The target is an acyl carrier protein from Acholeplasmataceae, a small helical protein of the kind that carries growing acyl chains during fatty acid synthesis. The site lies mostly along its C-terminal helix and the neighbouring loops, and the binder is a nanobody. All structures and outcomes here are computed predictions, and none has been tested in the laboratory.

Target sequence: MIFEKIKDLIATQLSLDTSTITLDTRFKEDLGLDSLDALELVMEAEKTFQINISDATLQNFKTVQDIVFYITKNTS

Starting nanobody: QVQLVESGGGLVQAGGSLRLSCAVSGRTSSVLAVGWFRQAPGKEREFVATIIWSEDLALYADSVKGRFTISRDTAKNMVFLQMNSLKIEDTALYYCAVDTDPDSVSYYLASEYDYWGQGTQVTVSS

Computed backbone of the complex, before any changes:
């Protein structure tokens, strides 16, 4: 459930086909995200899931799995 | 304080299976994820798998995907690692570990886990 919401969010923000996004997808290496793209994605995730993501935490997101792990831990 | 006790290790032939158990006790309400790590002699501790306590979401190292399954029984405060199709390179001391930090992200890093068991030895022979 959370993975599908995150996949849809990434696909929408980056204008990608959702079928190309897996848990193993790396933001920089596979999707080519720069720092601005990453910040915008995180801001939308904060809004969608009603959470706060610190700058230190943001720097640790390398793959879709990282975000899914973090959000799943922090939502009831 | 959270306490962890691993069991189920032993000697097994390549291609065989073992099931490891981790009993979690103490302040279990603080547990967010439970992971398995392993350490072979002369090597650094390596991530194997982790499971989120509340949502039954499991994540695996590439080297074990399709062969190992992590599961949990929240009623019994137990975490399990079912290891199938074992290889000689799976030989290691296996540790379970608990993540209690809601801000941690890098689930594959040992430094992100707060409490550790003493380990259980798995030896795979040819």

Residues are numbered sequentially along each chain, without an antibody numbering scheme. In the starting model, the nanobody's CDR2 rests against target Gln65, Val68, Phe69, Thr72 and Lys73. CDR1 also touches Phe69 and Lys73, while CDR3 holds that lysine with a salt bridge and hydrogen bonds and reaches across to target Asn60 and Phe61. Each variant changes the nanobody and is compared with the baseline, the best design up to that point.

The first variant combines Thr50Leu, Pro102Ser, Ser106Leu and Tyr107Arg. In the baseline, Thr50 and Ser106 only graze target Phe69 and Asn60, respectively, and the Pro102 backbone hydrogen-bonds to target Asn74. Tyr107 lies against target Gln65 and Phe69 and hydrogen-bonds to the glutamine. Predicted affinity decreases sharply, and the nanobody can no longer be placed reliably. Trading an aromatic ring for a charge beside Phe69 is a plausible cause, though any of the changes could contribute.

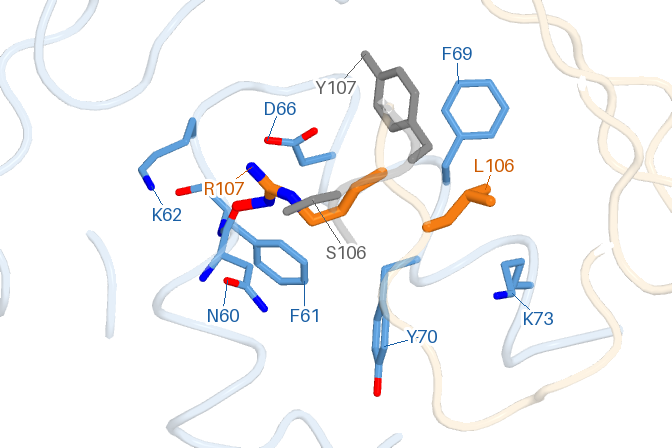
Tyr107Arg and Ser106Leu near target Asn60, Asp66 and Phe69, with old side chains in gray, new ones in orange and target residues in blue. Dashes in these pictures mark polar contacts in a single prediction; the text counts only contacts that most of the models share.

Leu57Phe alters a CDR2 residue that rests on target Val68 and Thr72. This variant is predicted to bind more tightly and becomes the baseline. The phenylalanine touches the same residues, so its broader ring probably covers this largely nonpolar patch more fully.

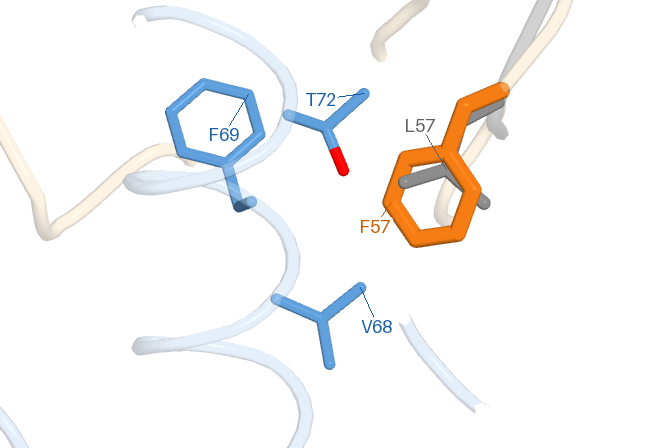
Leu57Phe beside target Val68, Phe69 and Thr72.

In CDR3, Ser106Tyr enlarges a side chain that just brushes target Asn60. The result is a predicted loss, and serine stays. The tyrosine lies against Asn60 and hydrogen-bonds to its backbone, but binder Val105 loses contact with target Tyr70. A new contact may come at a neighbour's expense.

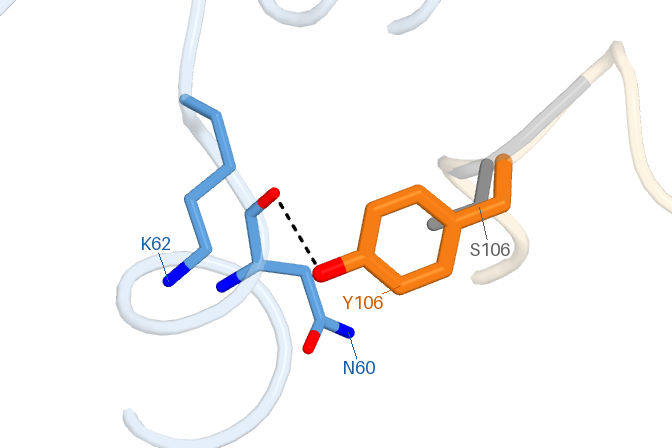
Ser106Tyr beside target Asn60 and Lys62.

Leu32Ile, Thr50Ile, Asp101Gly and Tyr108Lys come together. Leu32 touches target Lys73, to which the Asp101 backbone hydrogen-bonds, while Thr50 and Tyr108 skim target Phe69 and Asp66, respectively. The variant is far inferior by the score and has no dependable binding geometry. Glycine may loosen CDR3, and isoleucine may fit poorly beside the lysine, but this variant cannot separate the effects.

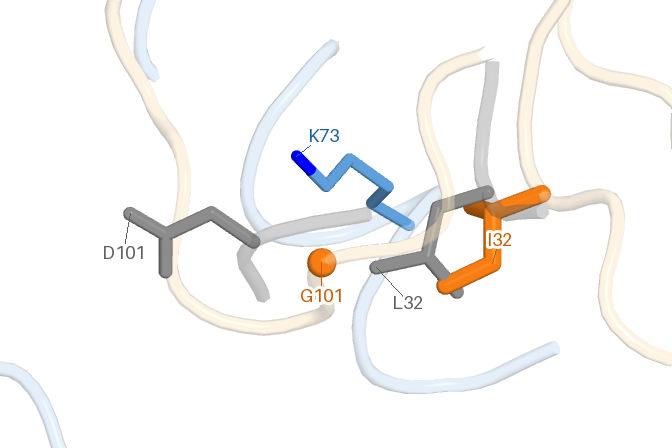
Leu32Ile and Asp101Gly around target Lys73.

Ile52Thr puts a smaller, more polar residue at a CDR2 position touching target Phe69, Thr72 and Lys73. The modelled interaction gets stronger, and Thr52 joins Phe57 in the baseline. Threonine keeps those contacts while others appear nearby: binder Thr50 meets target Phe69, binder Ser54 hydrogen-bonds to the backbone of target Thr75, and binder Glu55 reaches target Ile2. Trimming this side chain seems to let the loop settle closer.

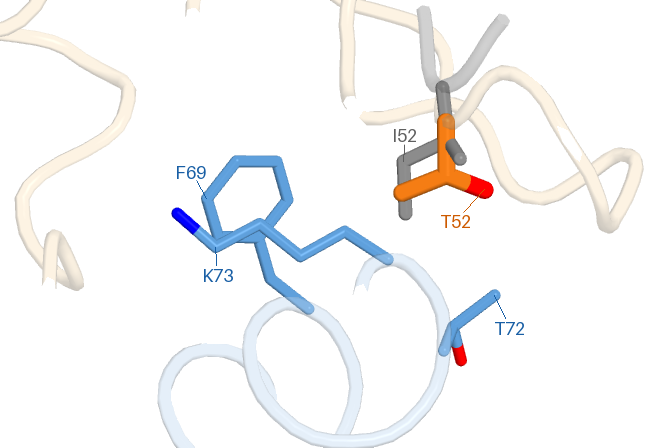
Ile52Thr against target Phe69, Thr72 and Lys73.

Ser106Tyr is tried on this new baseline, where the serine has no lasting contact with the target. Predicted affinity decreases, so the change is dropped. The tyrosine touches and hydrogen-bonds to target Asn60, and nothing is lost elsewhere, leaving the result unexplained by the contacts.

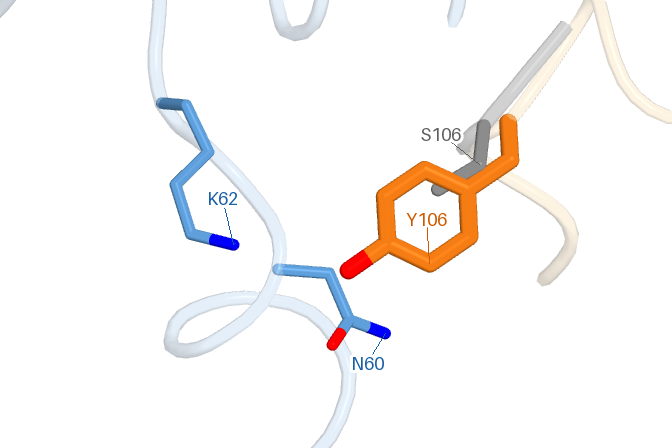
Ser106Tyr with target Asn60 and Lys62.

Tyr107His shrinks the ring that sits on target Gln65 and Phe69 and hydrogen-bonds to the glutamine. Predicted affinity is essentially unchanged, and the baseline keeps tyrosine. Histidine preserves the packing without the hydrogen bond, which suggests that this bond adds little here.

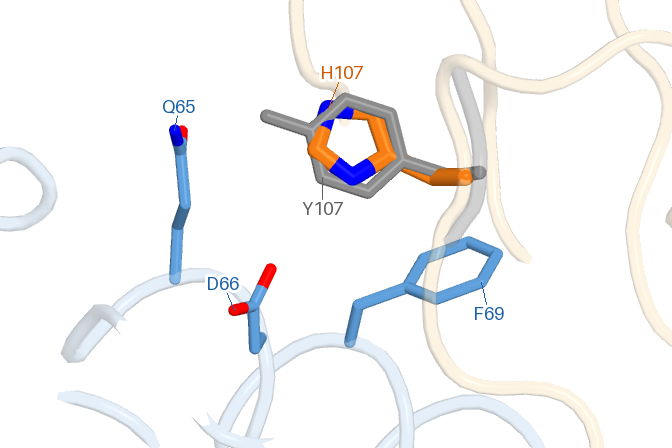
Tyr107His near target Gln65, Asp66 and Phe69.

Pro102Leu replaces the CDR3 proline whose backbone hydrogen-bonds to target Asn74. The variant is predicted to bind more weakly and is set aside. Leucine keeps the bond and adds packing against Asn74, and binder Ser54 now touches target Ser76. However, CDR2 loses the contacts of Thr50 with target Phe69 and Thr52 with target Lys73, along with the Ser54 bond to target Thr75. Proline's rigidity may help position more than its own loop.

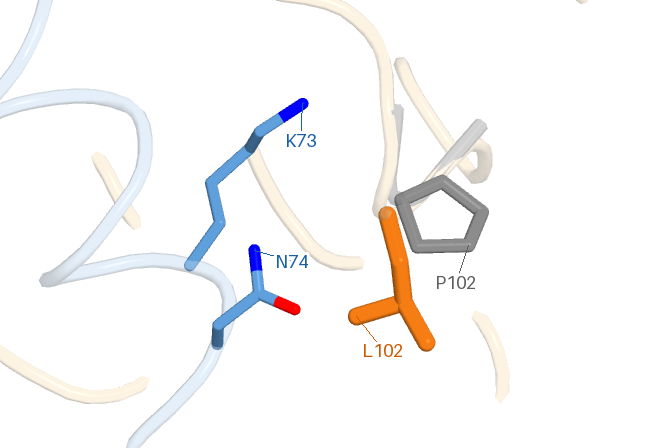
Pro102Leu beside target Lys73 and Asn74.

Phe57Leu restores the starting residue at a position where the ring now touches target Leu23, Val68, Phe69 and Thr72. The modelled interaction gets weaker, and phenylalanine remains. Leucine reaches only Val68 and Thr72, and binder Thr50 slips off Phe69. The comparison agrees in both directions, supporting the idea that this patch suits a broad hydrophobic side chain.

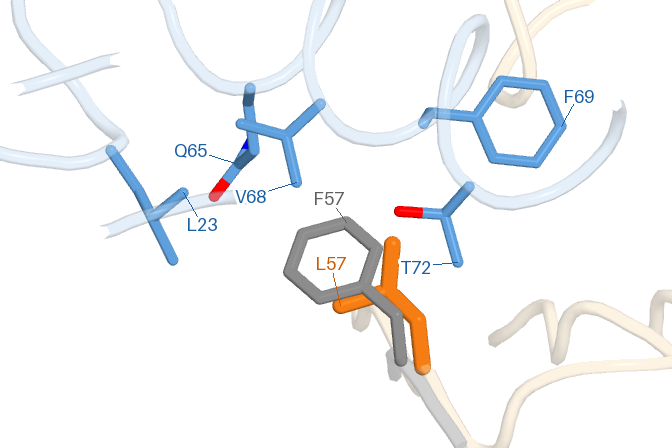
Phe57Leu among target Leu23, Val68, Phe69 and Thr72.

The next variant reworks CDR3 with Ser106Tyr, Tyr107His, Tyr108Asp and Glu112Asp. Of the old residues, only Tyr107 has steady partners, target Gln65 and Phe69. Predicted affinity increases, and all four changes enter the baseline. Tyr106 hydrogen-bonds to the backbone of target Asn60 and lies against both Asn60 and Asp66, while His107 keeps the packing on Gln65 and Phe69. Neither new aspartate holds a steady contact, and binder Thr50 and Phe57 draw back from Phe69. Alone, Ser106Tyr is a predicted loss and Tyr107His is neutral, so the pair may cooperate, or the aspartates may help indirectly.

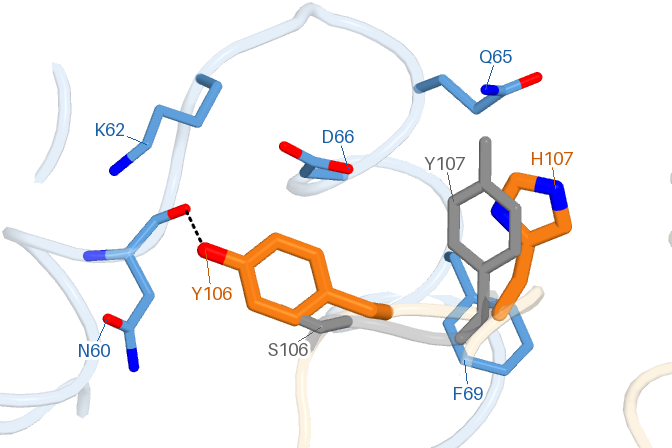
Tyr107His and Ser106Tyr near target Asn60, Gln65, Asp66 and Phe69.

His107Tyr reverses one of those changes, at the ring resting on target Gln65 and Phe69. A large predicted loss follows, so histidine stays. Tyrosine regains the hydrogen bond to Gln65 but no longer packs against it. Binder Thr50 and Phe57 return to Phe69, and binder Val105 reaches target Thr57. Yet Val105 and Tyr106 both leave target Asp66, and Tyr106 loses its bond to target Asn60. A swap that was neutral earlier now matters, probably because the smaller ring leaves Tyr106 room to settle.

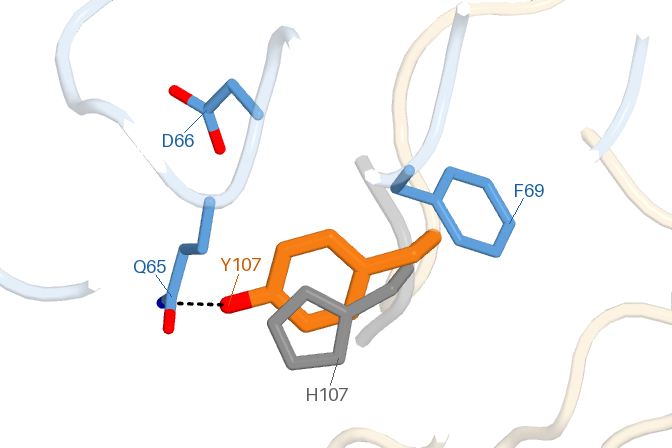
His107Tyr near target Gln65, Asp66 and Phe69.

Leu32Ile, Ala33Ser, Ser54Asn and Phe57Asn span CDR1 and CDR2. Leu32 touches target Lys73, Ala33 touches target Phe69, Ser54 bonds to the backbone of target Thr75, and Phe57 covers target Leu23, Val68 and Thr72. By the score this variant is far inferior, and its position on the target is uncertain. Polar groups at positions 33 and 57 plausibly suit their nonpolar partners poorly, although no single change can be blamed.

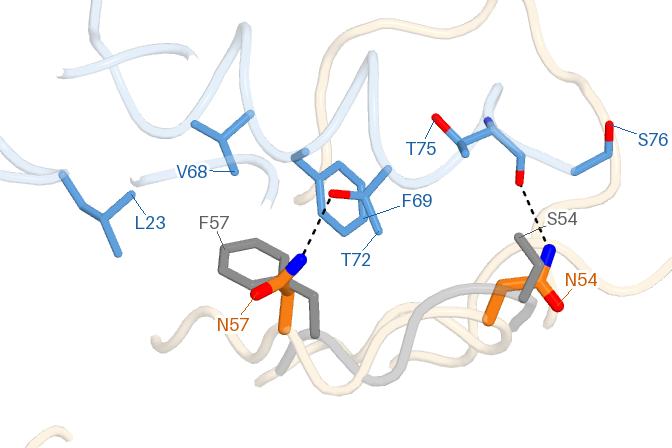
Phe57Asn and Ser54Asn near target Leu23, Val68, Thr72 and Thr75.

Another variant joins Leu59Pro, Asp101Thr, Val105Ile and Tyr106Phe. Leu59 rests on target Phe69, and the Asp101 backbone bonds to target Lys73. Val105 sits against target Asn60, Phe61 and Asp66, while Tyr106 touches Asn60 and Asp66 and bonds to the Asn60 backbone. The modelled interaction gets much weaker, and the baseline stands. Thr101 keeps the backbone bond, Pro59 shifts to target Gln65, and binder Phe57 and His107 pick up contacts with that glutamine too. Ile105 exchanges target Asp66 for Tyr70, and Phe106, lacking a hydroxyl, retains only its packing on Asn60. A looser hold around Asn60 and Asp66 could be responsible, as could proline straining the CDR2 backbone.

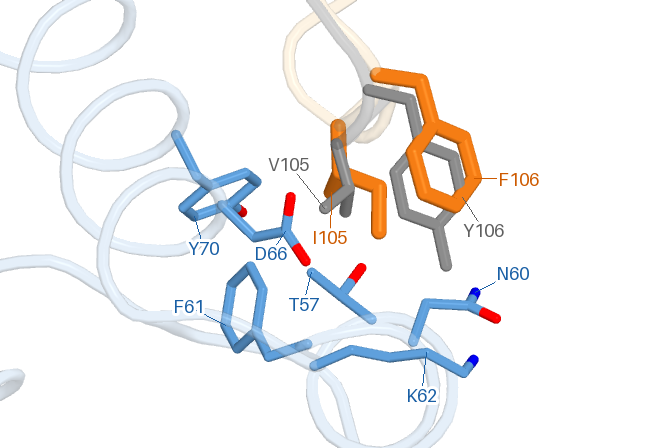
Val105Ile and Tyr106Phe near target Asn60, Phe61, Asp66 and Tyr70.

Ser54Thr adds a methyl group to the CDR2 residue that hydrogen-bonds to the backbone of target Thr75. The modelled interaction is about as strong as before, and serine is retained. Threonine makes the same bond, so the hydroxyl appears to serve equally well on either side chain.

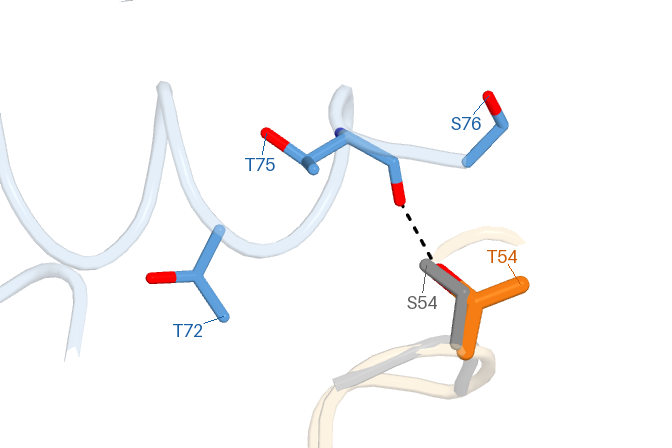
Ser54Thr beside target Thr72, Thr75 and Ser76.

Leu32Ile now appears on its own, moving the branch point of the CDR1 side chain that lies against target Lys73. Predicted affinity decreases steeply, and leucine stays. Isoleucine still touches the lysine, so the contacts do not account for the drop. Branching next to the backbone may disturb the shape of the loop, and this change may also have contributed to the predicted losses of both earlier variants that contain it.

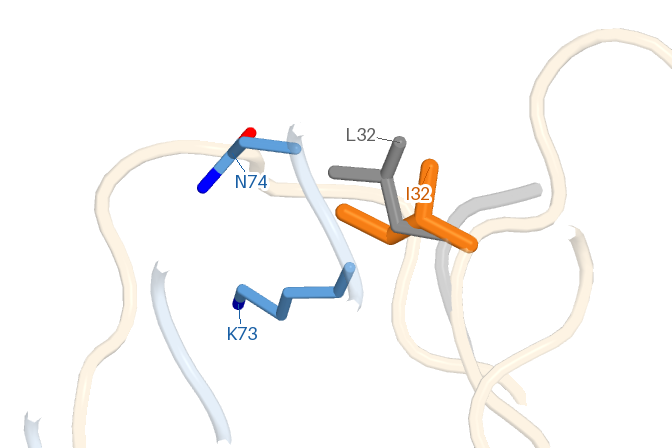
Leu32Ile beside target Lys73 and Asn74.

Glu55His, Leu59Met, Asp99Leu and Asp103Ser together remove three negative charges. Glu55 touches target Ile2 and Thr72, Leu59 touches target Phe69, Asp99 forms the salt bridge with target Lys73, and Asp103 grazes target Thr57 and Tyr70. The variant is predicted to bind far more weakly and is not kept. His55 hydrogen-bonds to target Thr75, Met59 spans target Gln65 and Phe69, and Leu99 lies against Phe69 and Lys73. The salt bridge is gone, however, as is the side-chain hydrogen bond from binder Ser104 to the lysine. Enclosing a positive charge without its partners is a likely cost that extra packing does not repay, though Asp99Leu is not tested alone.

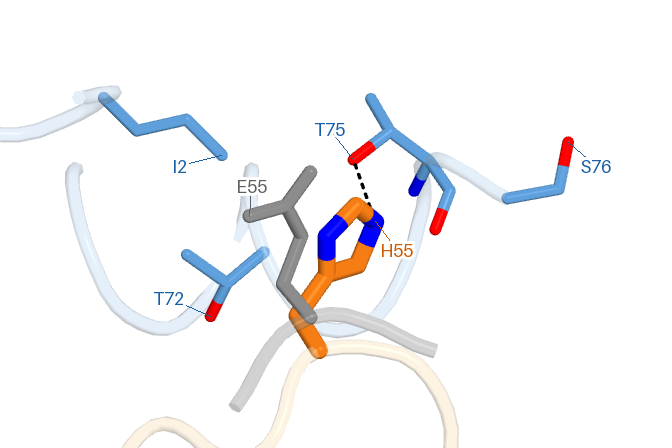
Glu55His near target Ile2, Thr72, Thr75 and Ser76.

Ser54Asp, Leu59Val, Ser104Arg and Val105Ala alter CDR2 and CDR3. Ser54 bonds to target Thr75, Leu59 rests on target Phe69, Ser104 holds target Lys73 through both backbone and side chain, and Val105 meets target Asn60, Phe61 and Asp66. The outcome is a large predicted loss, leaving the baseline as it is. Asp54 touches target Ser76 in place of the Thr75 bond, binder Glu55 loses its packing, and Val59 keeps Phe69 while adding target Gln65. Arg104 makes only the backbone bond, and neither Ala105 nor Tyr106 reaches Asp66. Placing a positive charge beside the lysine and shrinking residue 105 are both plausible causes.

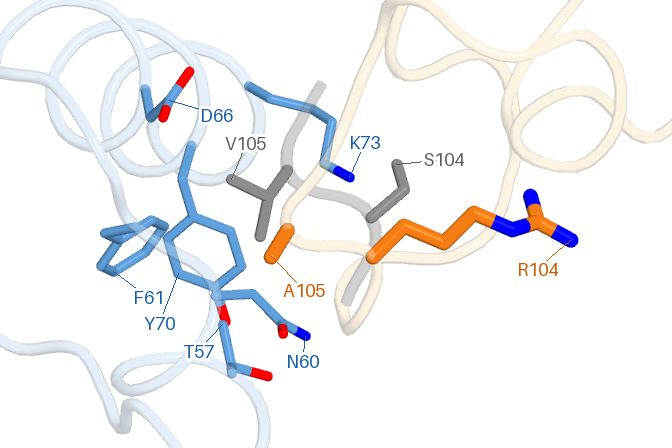
Val105Ala and Ser104Arg near target Asn60, Phe61, Asp66 and Lys73.

Thr50Val is combined with Pro102Ser, Ser104Glu and Val105Trp. Thr50 only skims target Phe69, Pro102 and Ser104 hydrogen-bond to target Asn74 and Lys73, respectively, and Val105 fits among target Asn60, Phe61 and Asp66. This variant is far inferior by the score and is discarded. Val50 settles on Phe69, and Ser102 and Glu104 keep their backbone bonds, but the glutamate forms no salt bridge with the lysine. Trp105 touches target Thr57, Asn60 and Tyr70, losing Phe61 and Asp66. Binder Tyr106 also leaves Asp66 and the Asn60 backbone, and His107 leaves target Gln65. Tryptophan may be too bulky for this spot and displace its neighbours, although the other changes could share the blame.

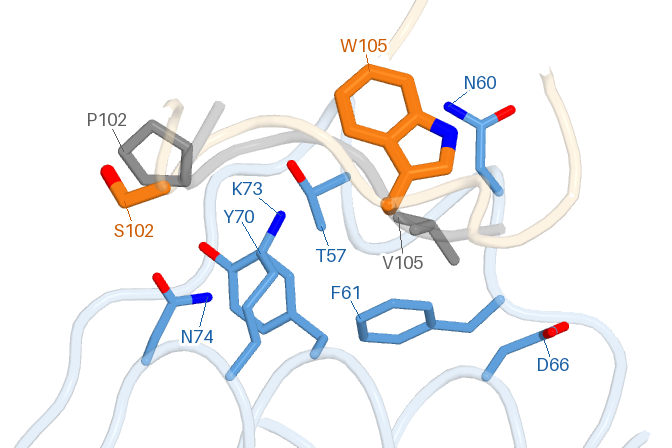
Val105Trp and Pro102Ser near target Thr57, Asn60, Tyr70 and Asn74.

The best design overall carries Ile52Thr, Leu57Phe, Ser106Tyr, Tyr107His, Tyr108Asp and Glu112Asp. It is predicted to bind far more tightly than the starting nanobody, and its interface is modelled with confidence.

Final nanobody: QVQLVESGGGLVQAGGSLRLSCAVSGRTSSVLAVGWFRQAPGKEREFVATITWSEDFALYADSVKGRFTISRDTAKNMVFLQMNSLKIEDTALYYCAVDTDPDSVYHDLASDYDYWGQGTQVTVSS

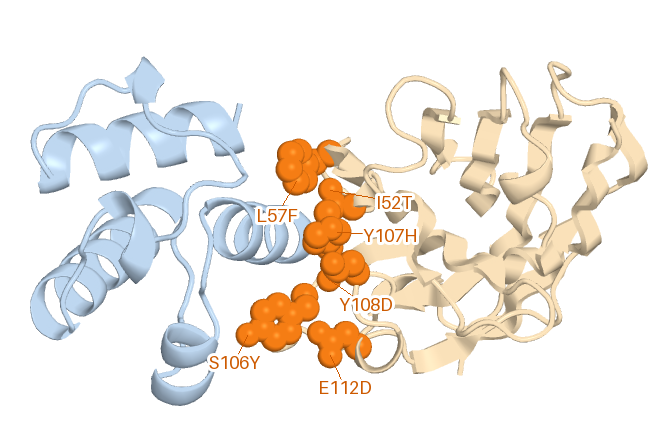
The final complex, with the target in pale blue, the nanobody in pale orange and the side chains that differ from the start as orange spheres.

The predictions favor a binder that surrounds target Lys73 and covers the nonpolar face of its helix. Around the lysine, that means an acidic Asp99, a small hydroxyl-bearing Ser104 and leucine at position 32, with Pro102 bonding to the adjacent target Asn74. Along the helix, they favor a broad aromatic ring at position 57 over target Leu23, Val68 and Thr72, and a compact threonine at 52, with Ala33 and Leu59 against target Phe69. Either serine or threonine at 54 can reach the backbone of target Thr75. Near target Asn60, Gln65 and Asp66, the preferred set is a modest Val105, Tyr106 and the smaller His107 ring, a combination seen only alongside Asp108 and Asp112.

The clearest things to avoid, by these predictions, are isoleucine at 32, leucine at 57 or 102, and tyrosines at both 106 and 107. Evidence from combined changes also argues, less directly, against removing the charge at 99, adding one at 104 or 107, making 57 polar or resizing 105. Extra contacts alone are a poor guide on this surface, since several variants gain them while predicted affinity decreases.